Researcher: How does a small helical binder grip a surface that mixes greasy side chains with charges of both signs? The target is a Dabb family protein from Cytophagales: MKSRRKFLNRLILALPLSYLPFVGTAQLKAKSRMIHQVFFWLNDDTSFEEFKAATKKLGSIGSVKEFKMGTPAPTEARDVVDSSYDLALNMVFDSLEDQNAYQVDPIHLKFIEQHADKWKEVKVYDFVLE

The starting minibinder has 85 residues: QNEADVALIIQAIYFAYGGEKDEEKAIRALKEVAEKIREGEFSREDLERILNLAERFLKKKKLSPRVERALKKVIRELEKKIAAQ

Predicted complex (target, then binder):
């Protein structure tokens, strides 16, 4: 217990707070709903269908309010439209605390353990709904 | 209890090697992971889970030589712990 707290404190200094399991305060505040968007560029040797099926399981995590997956839309090419990714996720959370709970959920940790070496690039956009 | 520490280590490796753009932060996080592995008590199975992740990342992702070196240090600590079992 003492060793884990020391380890956590040192990790907080090194990593964004949103990536650590309980770093947030136990504050009872009005929830700020947020969107967690993830865009994957897969390795050439990654099966798209297998990766998609594995990723779909993330939607079953209890703190995820809404989960959608998609691929680049067949819209007209424009310089401001990045259609180079393979798979997109859009997840809704009721709070930062729920997003933190997602990050440490056993399903998410297993996904990282099994599949995080299957993409060559990932982009994440987290934003608060107005 | 021990599963919570394994989860933290897995997340720290993933974020430091797979997602962190600040090289110094990534190196610092990987050094903390190496120390936790060295000082902590983990089953052979848990050490092998972490090692498998770290080796796959090292193989599949190409980052700066300094971050790569820090991940290799984590791998060496894992190998030492496994061999001591």

Modeller: It has to cover nonpolar groups without burying unpaired charges. All structures and binding effects here are predictions, not measurements. Each design mutates the parent, meaning the best binder so far.

Researcher: If the starting binder acquires Asp5Pro/Val33Leu/Arg56Glu, which way does binding move?

Modeller: Downward, in the prediction. Neither version docks convincingly, so contacts cannot say why.

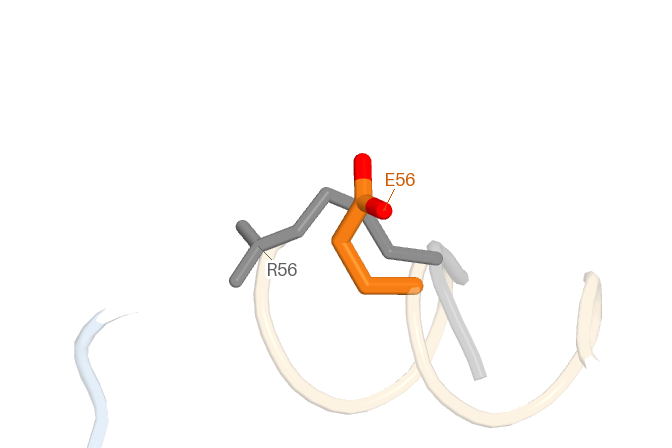
Arg56Glu is overlaid with the old side chain gray and the new orange; target residues, otherwise blue, are too distant to appear. These views use one predicted model apiece and draw its polar contacts as dashes; the description keeps to bonds found in a majority of the models.

Researcher: Does Arg56Tyr/Phe57Leu/Lys60Pro leave binding unchanged?

Modeller: No, predicted binding falls. Placement remains uncertain, though proline may disrupt helix 3.

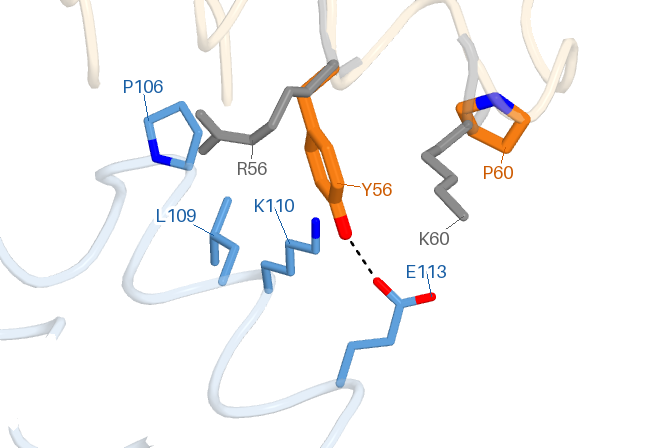
Arg56Tyr and Lys60Pro are overlaid near target Pro106, Leu109, Lys110 and Glu113.

Researcher: Does Arg28Leu/Leu53Trp compromise binding?

Modeller: Yes, as modelled. These changes to helices 2 and 3 yield no reliable interface to interpret.

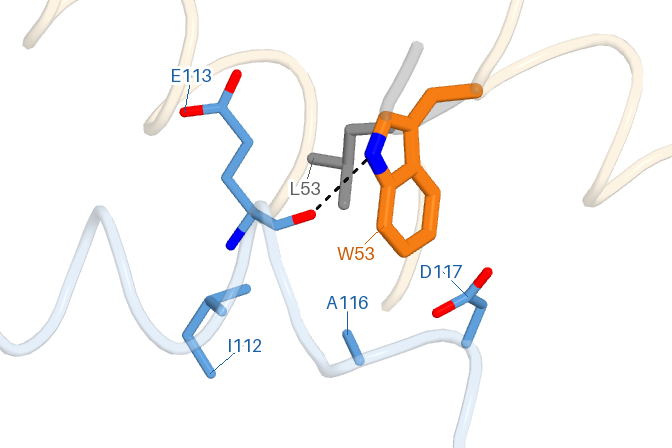
Leu53Trp appears with target Ile112, Glu113, Ala116 and Asp117.

Researcher: Where would Phe15Trp/Arg56Gln take binding?

Modeller: Downward, by prediction. With a larger ring on helix 1 and less charge on helix 3, docking stays unresolved.

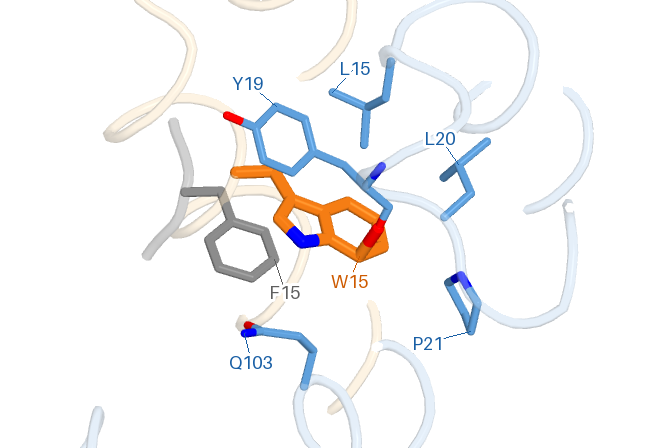
Phe15Trp appears with target Leu15, Tyr19, Leu20 and Pro21.

Researcher: Is binding unchanged by Tyr14Trp/Ala29Lys?

Modeller: Yes, roughly, as computed. The binder still has no clear placement, and the start remains the parent.

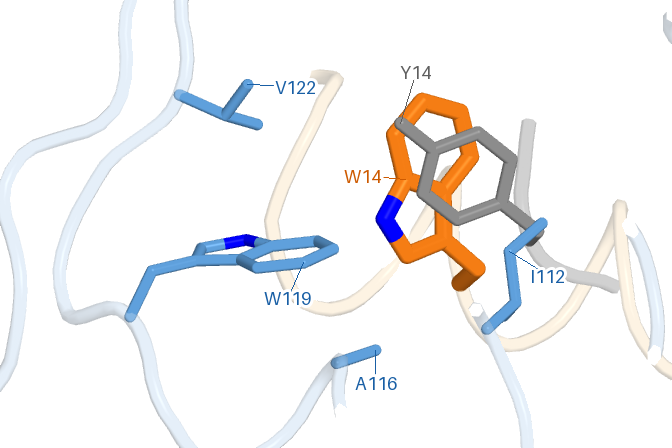
Tyr14Trp appears with target Ile112, Ala116, Trp119 and Val122.

Researcher: Does Ile10Thr/Glu32Leu cost any binding?

Modeller: Yes, it is predicted to. Threonine may destabilize helix 1, but there is no dependable complex to explain the loss.

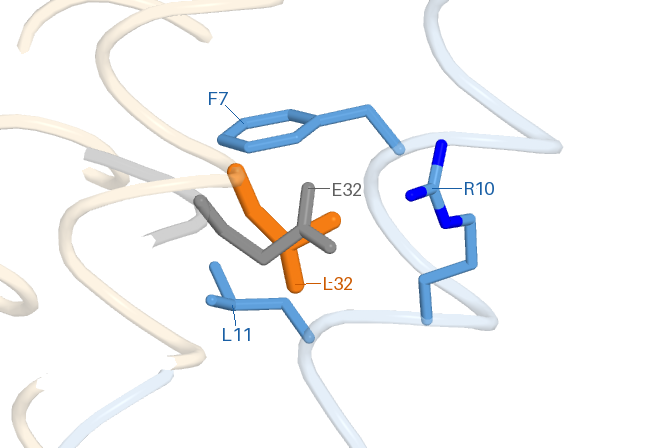
Glu32Leu appears with target Phe7, Arg10 and Leu11.

Researcher: Which way would Ala12Phe move binding?

Modeller: Upward, the prediction says, and it becomes the parent. The binder now docks in a defined way, with its Phe12, on helix 1, against target Leu11 and Leu15. The ring plausibly covers hydrophobic surface that alanine's methyl cannot reach.

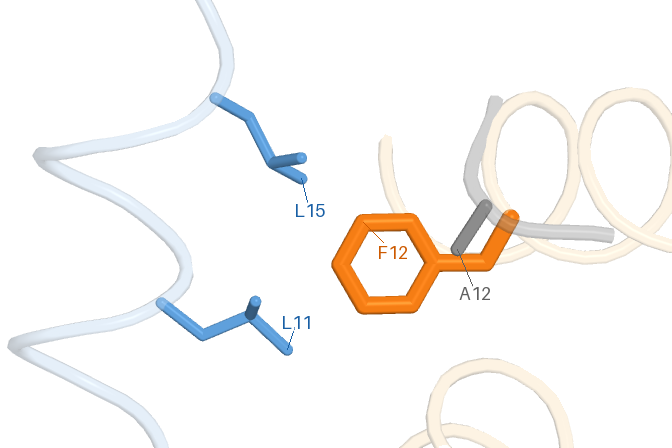
Ala12Phe appears with target Leu11 and Leu15.

Researcher: Does Arg49Glu/Arg56Asn leave binding as it is?

Modeller: No, predicted binding drops sharply, and docking becomes uncertain. On the parent's helix 3, Arg49 forms a salt bridge with target Glu113, while Arg56 pairs with target Asp117 and hydrogen-bonds to the Glu113 backbone. Glutamate probably repels this acidic patch, and asparagine lacks arginine's charge and reach.

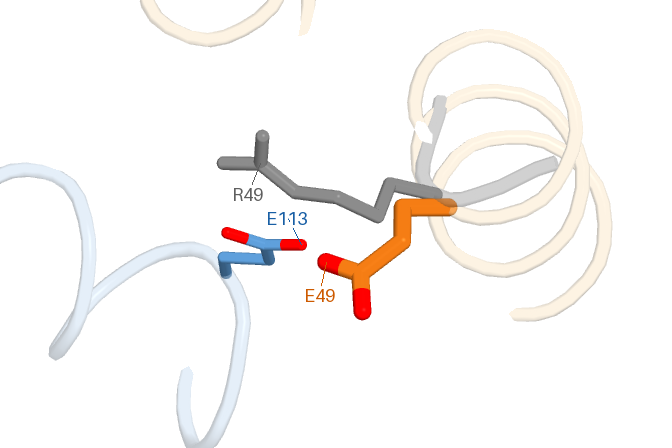
Arg49Glu is laid onto the parent's pose beside target Glu113.

Researcher: Does Gln11Ser/Glu39Tyr compromise binding?

Modeller: No, it about matches the parent in the prediction and is not kept. The binder shifts, but little seems at stake: its Gln11 only grazes target Gln103, Val104 and Leu109, and Ser11 makes no lasting contact. Neither does either residue at binder position 39.

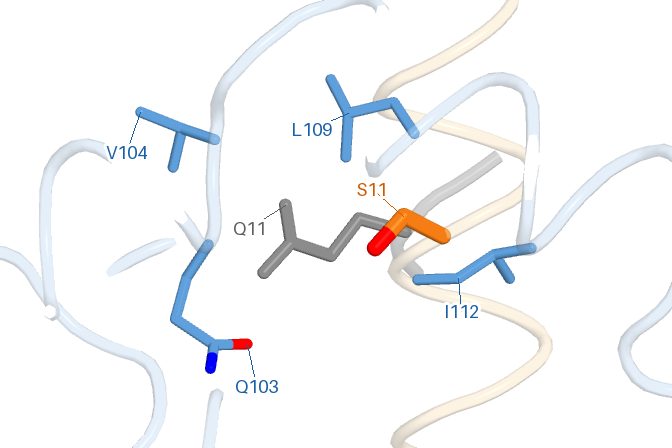
Gln11Ser appears with target Gln103, Val104, Leu109 and Ile112.

Researcher: If the parent acquires Glu35Gln/Phe57Trp, where does binding go?

Modeller: Down, as modelled, with no reliable docking. Binder Phe57 rests on target Ala116, where tryptophan may be too bulky. Binder Glu35 has no steady partner, though its mutation could also contribute.

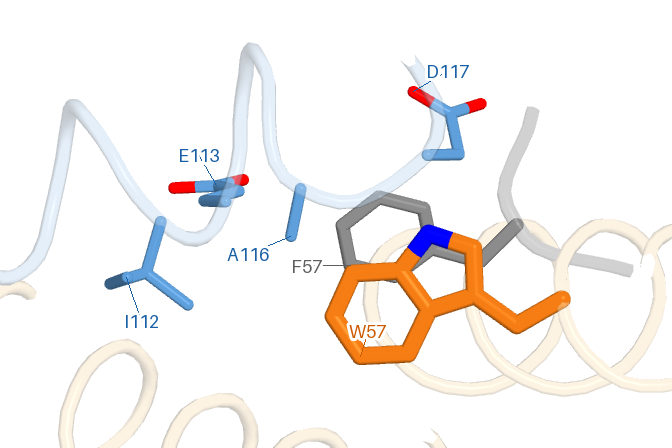
Phe57Trp appears with target Ile112, Glu113, Ala116 and Asp117.

Researcher: Does binding stay level with Gln11Val/Arg49Met/Arg56Asn?

Modeller: No, computed binding falls steeply, and the defined placement is lost. The salt bridges to target Glu113 and Asp117 go without any negative charge being added. That suggests the arginines themselves matter, although Val11 may share the blame.

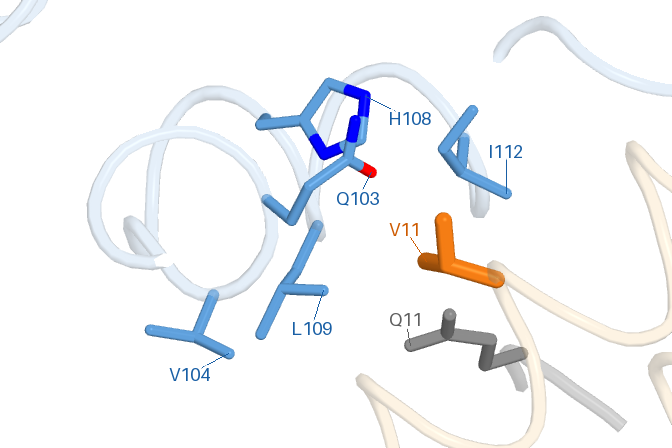
Gln11Val appears with target Gln103, Val104, His108 and Leu109.

Researcher: Does Glu32Arg/Arg49Glu weaken binding?

Modeller: Yes, greatly, by prediction, and docking is unresolved. In the parent, Glu32 touches target Leu11 and Arg49 pairs with target Glu113. The reversals may set like charges together twice, near target Arg10 and Glu113.

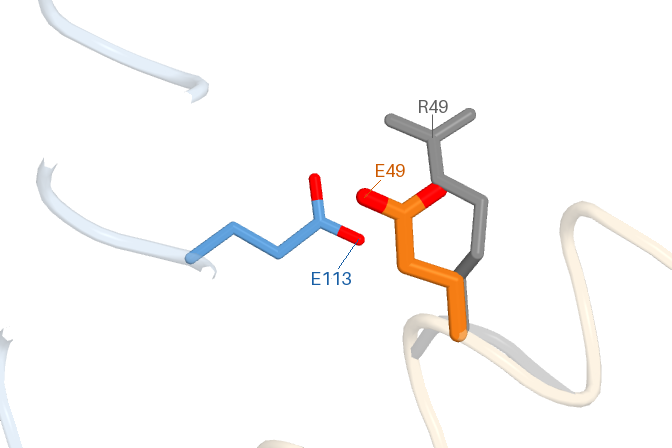
Arg49Glu is superimposed on the parent's pose near target Glu113.

Researcher: Which direction would binding take with Arg28Gln/Leu53Met?

Modeller: Upward, as predicted, so both carry forward. Binder Gln28 meets target Phe7, where arginine had no stable contact, and Met53 lies against target Glu113 as leucine did. The binder shifts, bringing its Phe15 onto target Leu11 while its Arg56 loses packing against target Asp117. Flexible methionine may ease the fit, but neither mutation is tested alone.

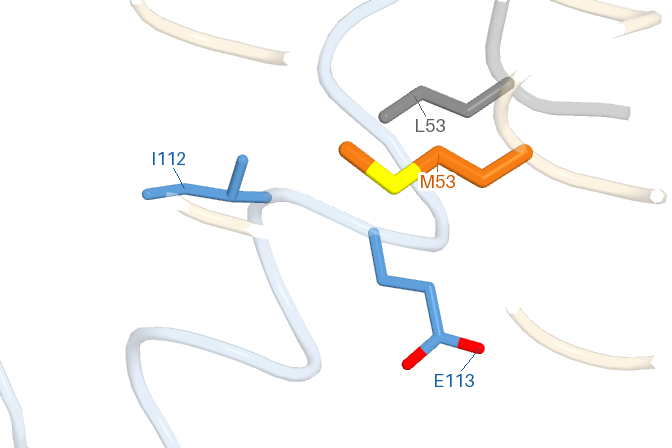
Leu53Met appears with target Ile112 and Glu113.

Researcher: Does Phe15Arg/Gly18Asn leave binding unchanged?

Modeller: No, modelled binding rises, giving a new parent. On helix 1, position 15 trades packing against target Leu11 for a light touch on Ser18 and Tyr19. Binder Asn18 brushes target Trp119 and Val122, where glycine had no steady contact. The gain may come from repositioning: binder Glu32 and Glu35 now form salt bridges with target Arg10, although Gln28 leaves target Phe7.

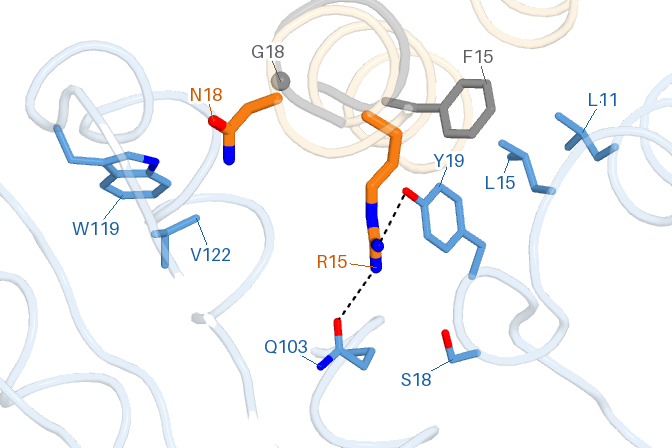
Phe15Arg/Gly18Asn appears with target Leu11, Ser18, Tyr19, Trp119 and Val122.

Researcher: Does Tyr14Asp/Glu32Asp compromise binding?

Modeller: Yes, in the prediction. Binder Tyr14 covers target Ile112, Ala116 and Trp119, while aspartate reaches only Ile112. The shorter Asp32 keeps its salt bridge to target Arg10 but loses the packing. As the binder moves, its Glu35 releases target Arg10 and its Tyr17 leaves target Asp117. New contacts from binder Arg56 and Lys61 apparently do not compensate.

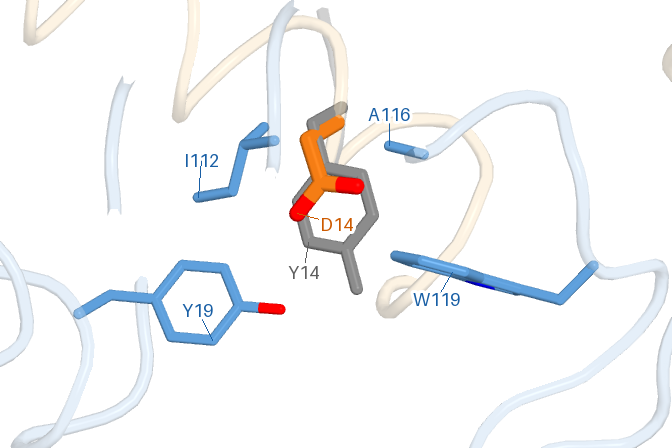
Tyr14Asp appears with target Tyr19, Ile112, Ala116 and Trp119.

Researcher: Where would Arg15Gln/Lys36Tyr send binding?

Modeller: Downward, as computed. Binder Gln15 settles against target Tyr19, and Tyr36 against target Arg4 and Phe7, where the old side chains made only glancing contact. This added packing does not explain the loss.

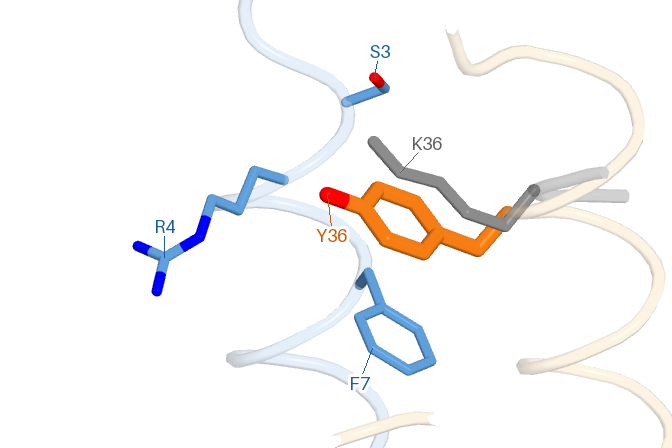
Lys36Tyr appears with target Ser3, Arg4 and Phe7.

Researcher: Is binding the same with Val6Phe/Gln11Leu?

Modeller: No, predicted binding improves, and both are kept. Binder position 6 has no steady partner before or after. Leu11 lies against target Leu109, as glutamine does in the parent, and may suit that nonpolar neighbour better, though its effect is not isolated. The binder shifts, losing its Glu32 packing and Glu35 salt bridge with target Arg10.

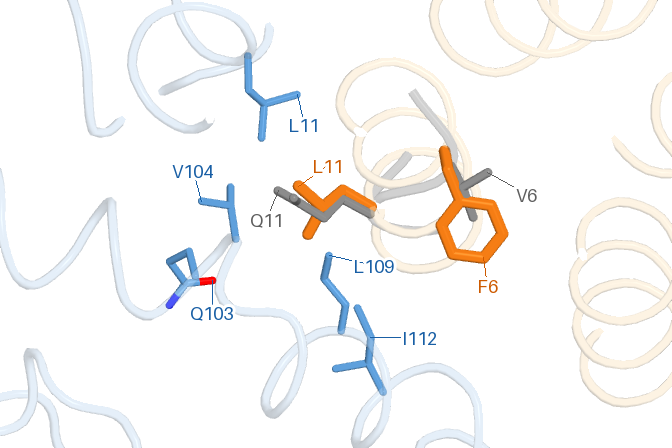
Val6Phe/Gln11Leu is overlaid with target Leu11, Gln103, Val104, Leu109 and Ile112 in view.

Researcher: Does Phe12Leu/Arg15Phe cost any binding?

Modeller: Yes, as modelled. Binder Phe12 by now sits against target Leu15, Pro16 and Tyr19, and leucine holds none of them, perhaps for lack of reach. Binder position 15 switches from target Tyr19 to Ala14, and binder Ile10 loses target Ile112.

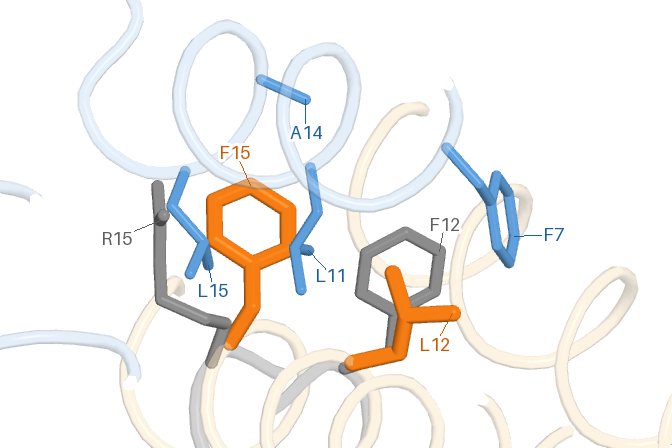
Phe12Leu/Arg15Phe is overlaid near target Phe7, Leu11, Ala14 and Leu15.

Researcher: If the parent acquires Tyr14Asp/Tyr17Ile/Lys36Leu, which way does binding move?

Modeller: Upward, by prediction, and all three are kept. Binder Asp14 again retains only target Ile112, and Ile17 gives up tyrosine's contact with target Asp117. Leu36, on helix 2, meets target Arg10, where lysine had no stable partner. The binder resettles: its Ile10 reaches target Glu113, its Phe12 reaches target Ala14, and its Asn18 hydrogen-bonds to the backbone of target Ala116. Tyr14Asp thus appears in both a loss and a gain, so the accompanying mutations probably matter.

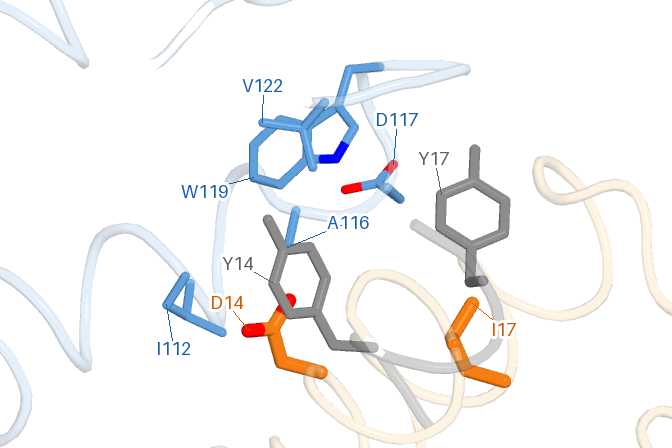
Tyr14Asp and Tyr17Ile appear with target Ile112, Ala116, Asp117 and Trp119.

Researcher: Which design is best overall?

Modeller: That last one, with a confidently modelled interface and far better predicted binding than the start. It carries Val6Phe/Gln11Leu/Ala12Phe/Tyr14Asp/Phe15Arg/Tyr17Ile/Gly18Asn/Arg28Gln/Lys36Leu/Leu53Met: QNEADFALIILFIDRAINGEKDEEKAIQALKEVAELIREGEFSREDLERILNMAERFLKKKKLSPRVERALKKVIRELEKKIAAQ

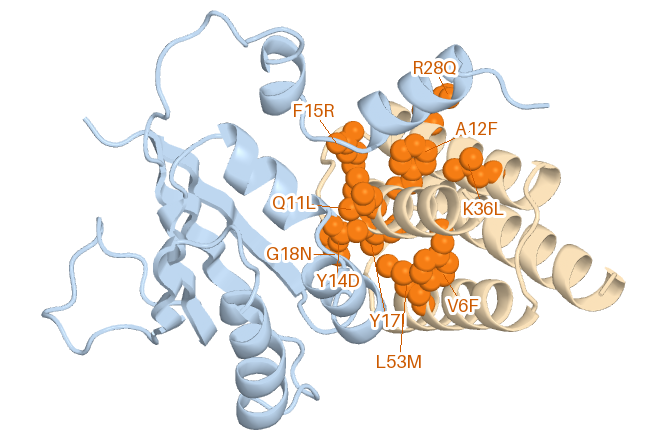
The final complex shows the target in pale blue and the binder in pale orange, with mutated side chains as orange spheres.

Researcher: What does this target want from a binder?

Modeller: The predictions favor a hydrophobic helix 1 flanked by complementary charges. Binder Phe12, the only gain traced to a single mutation, ends up against target Arg10, Leu13 and Ala14. Beside it, aliphatic Leu8, Ile10 and Leu11 cover target Phe7, Ile112 and Leu109 respectively. Hydrogen-bond donors at binder positions 15, 18 and 61 engage the target's backbone.

On helix 2, they favor acidic Glu32, Glu35 and Glu39 facing the target's basic Lys6 and Arg10 patch. On helix 3, they favor Arg49 and Arg56 opposite target Glu113 and Asp117, with binder Met53 and Phe57 packing alongside.

Above all, they argue against neutralizing or reversing that positive charge: every large predicted loss includes replacing binder Arg49, though never alone. Shrinking binder Phe12 or enlarging Phe57 also looks unfavorable, again judging from combined mutations.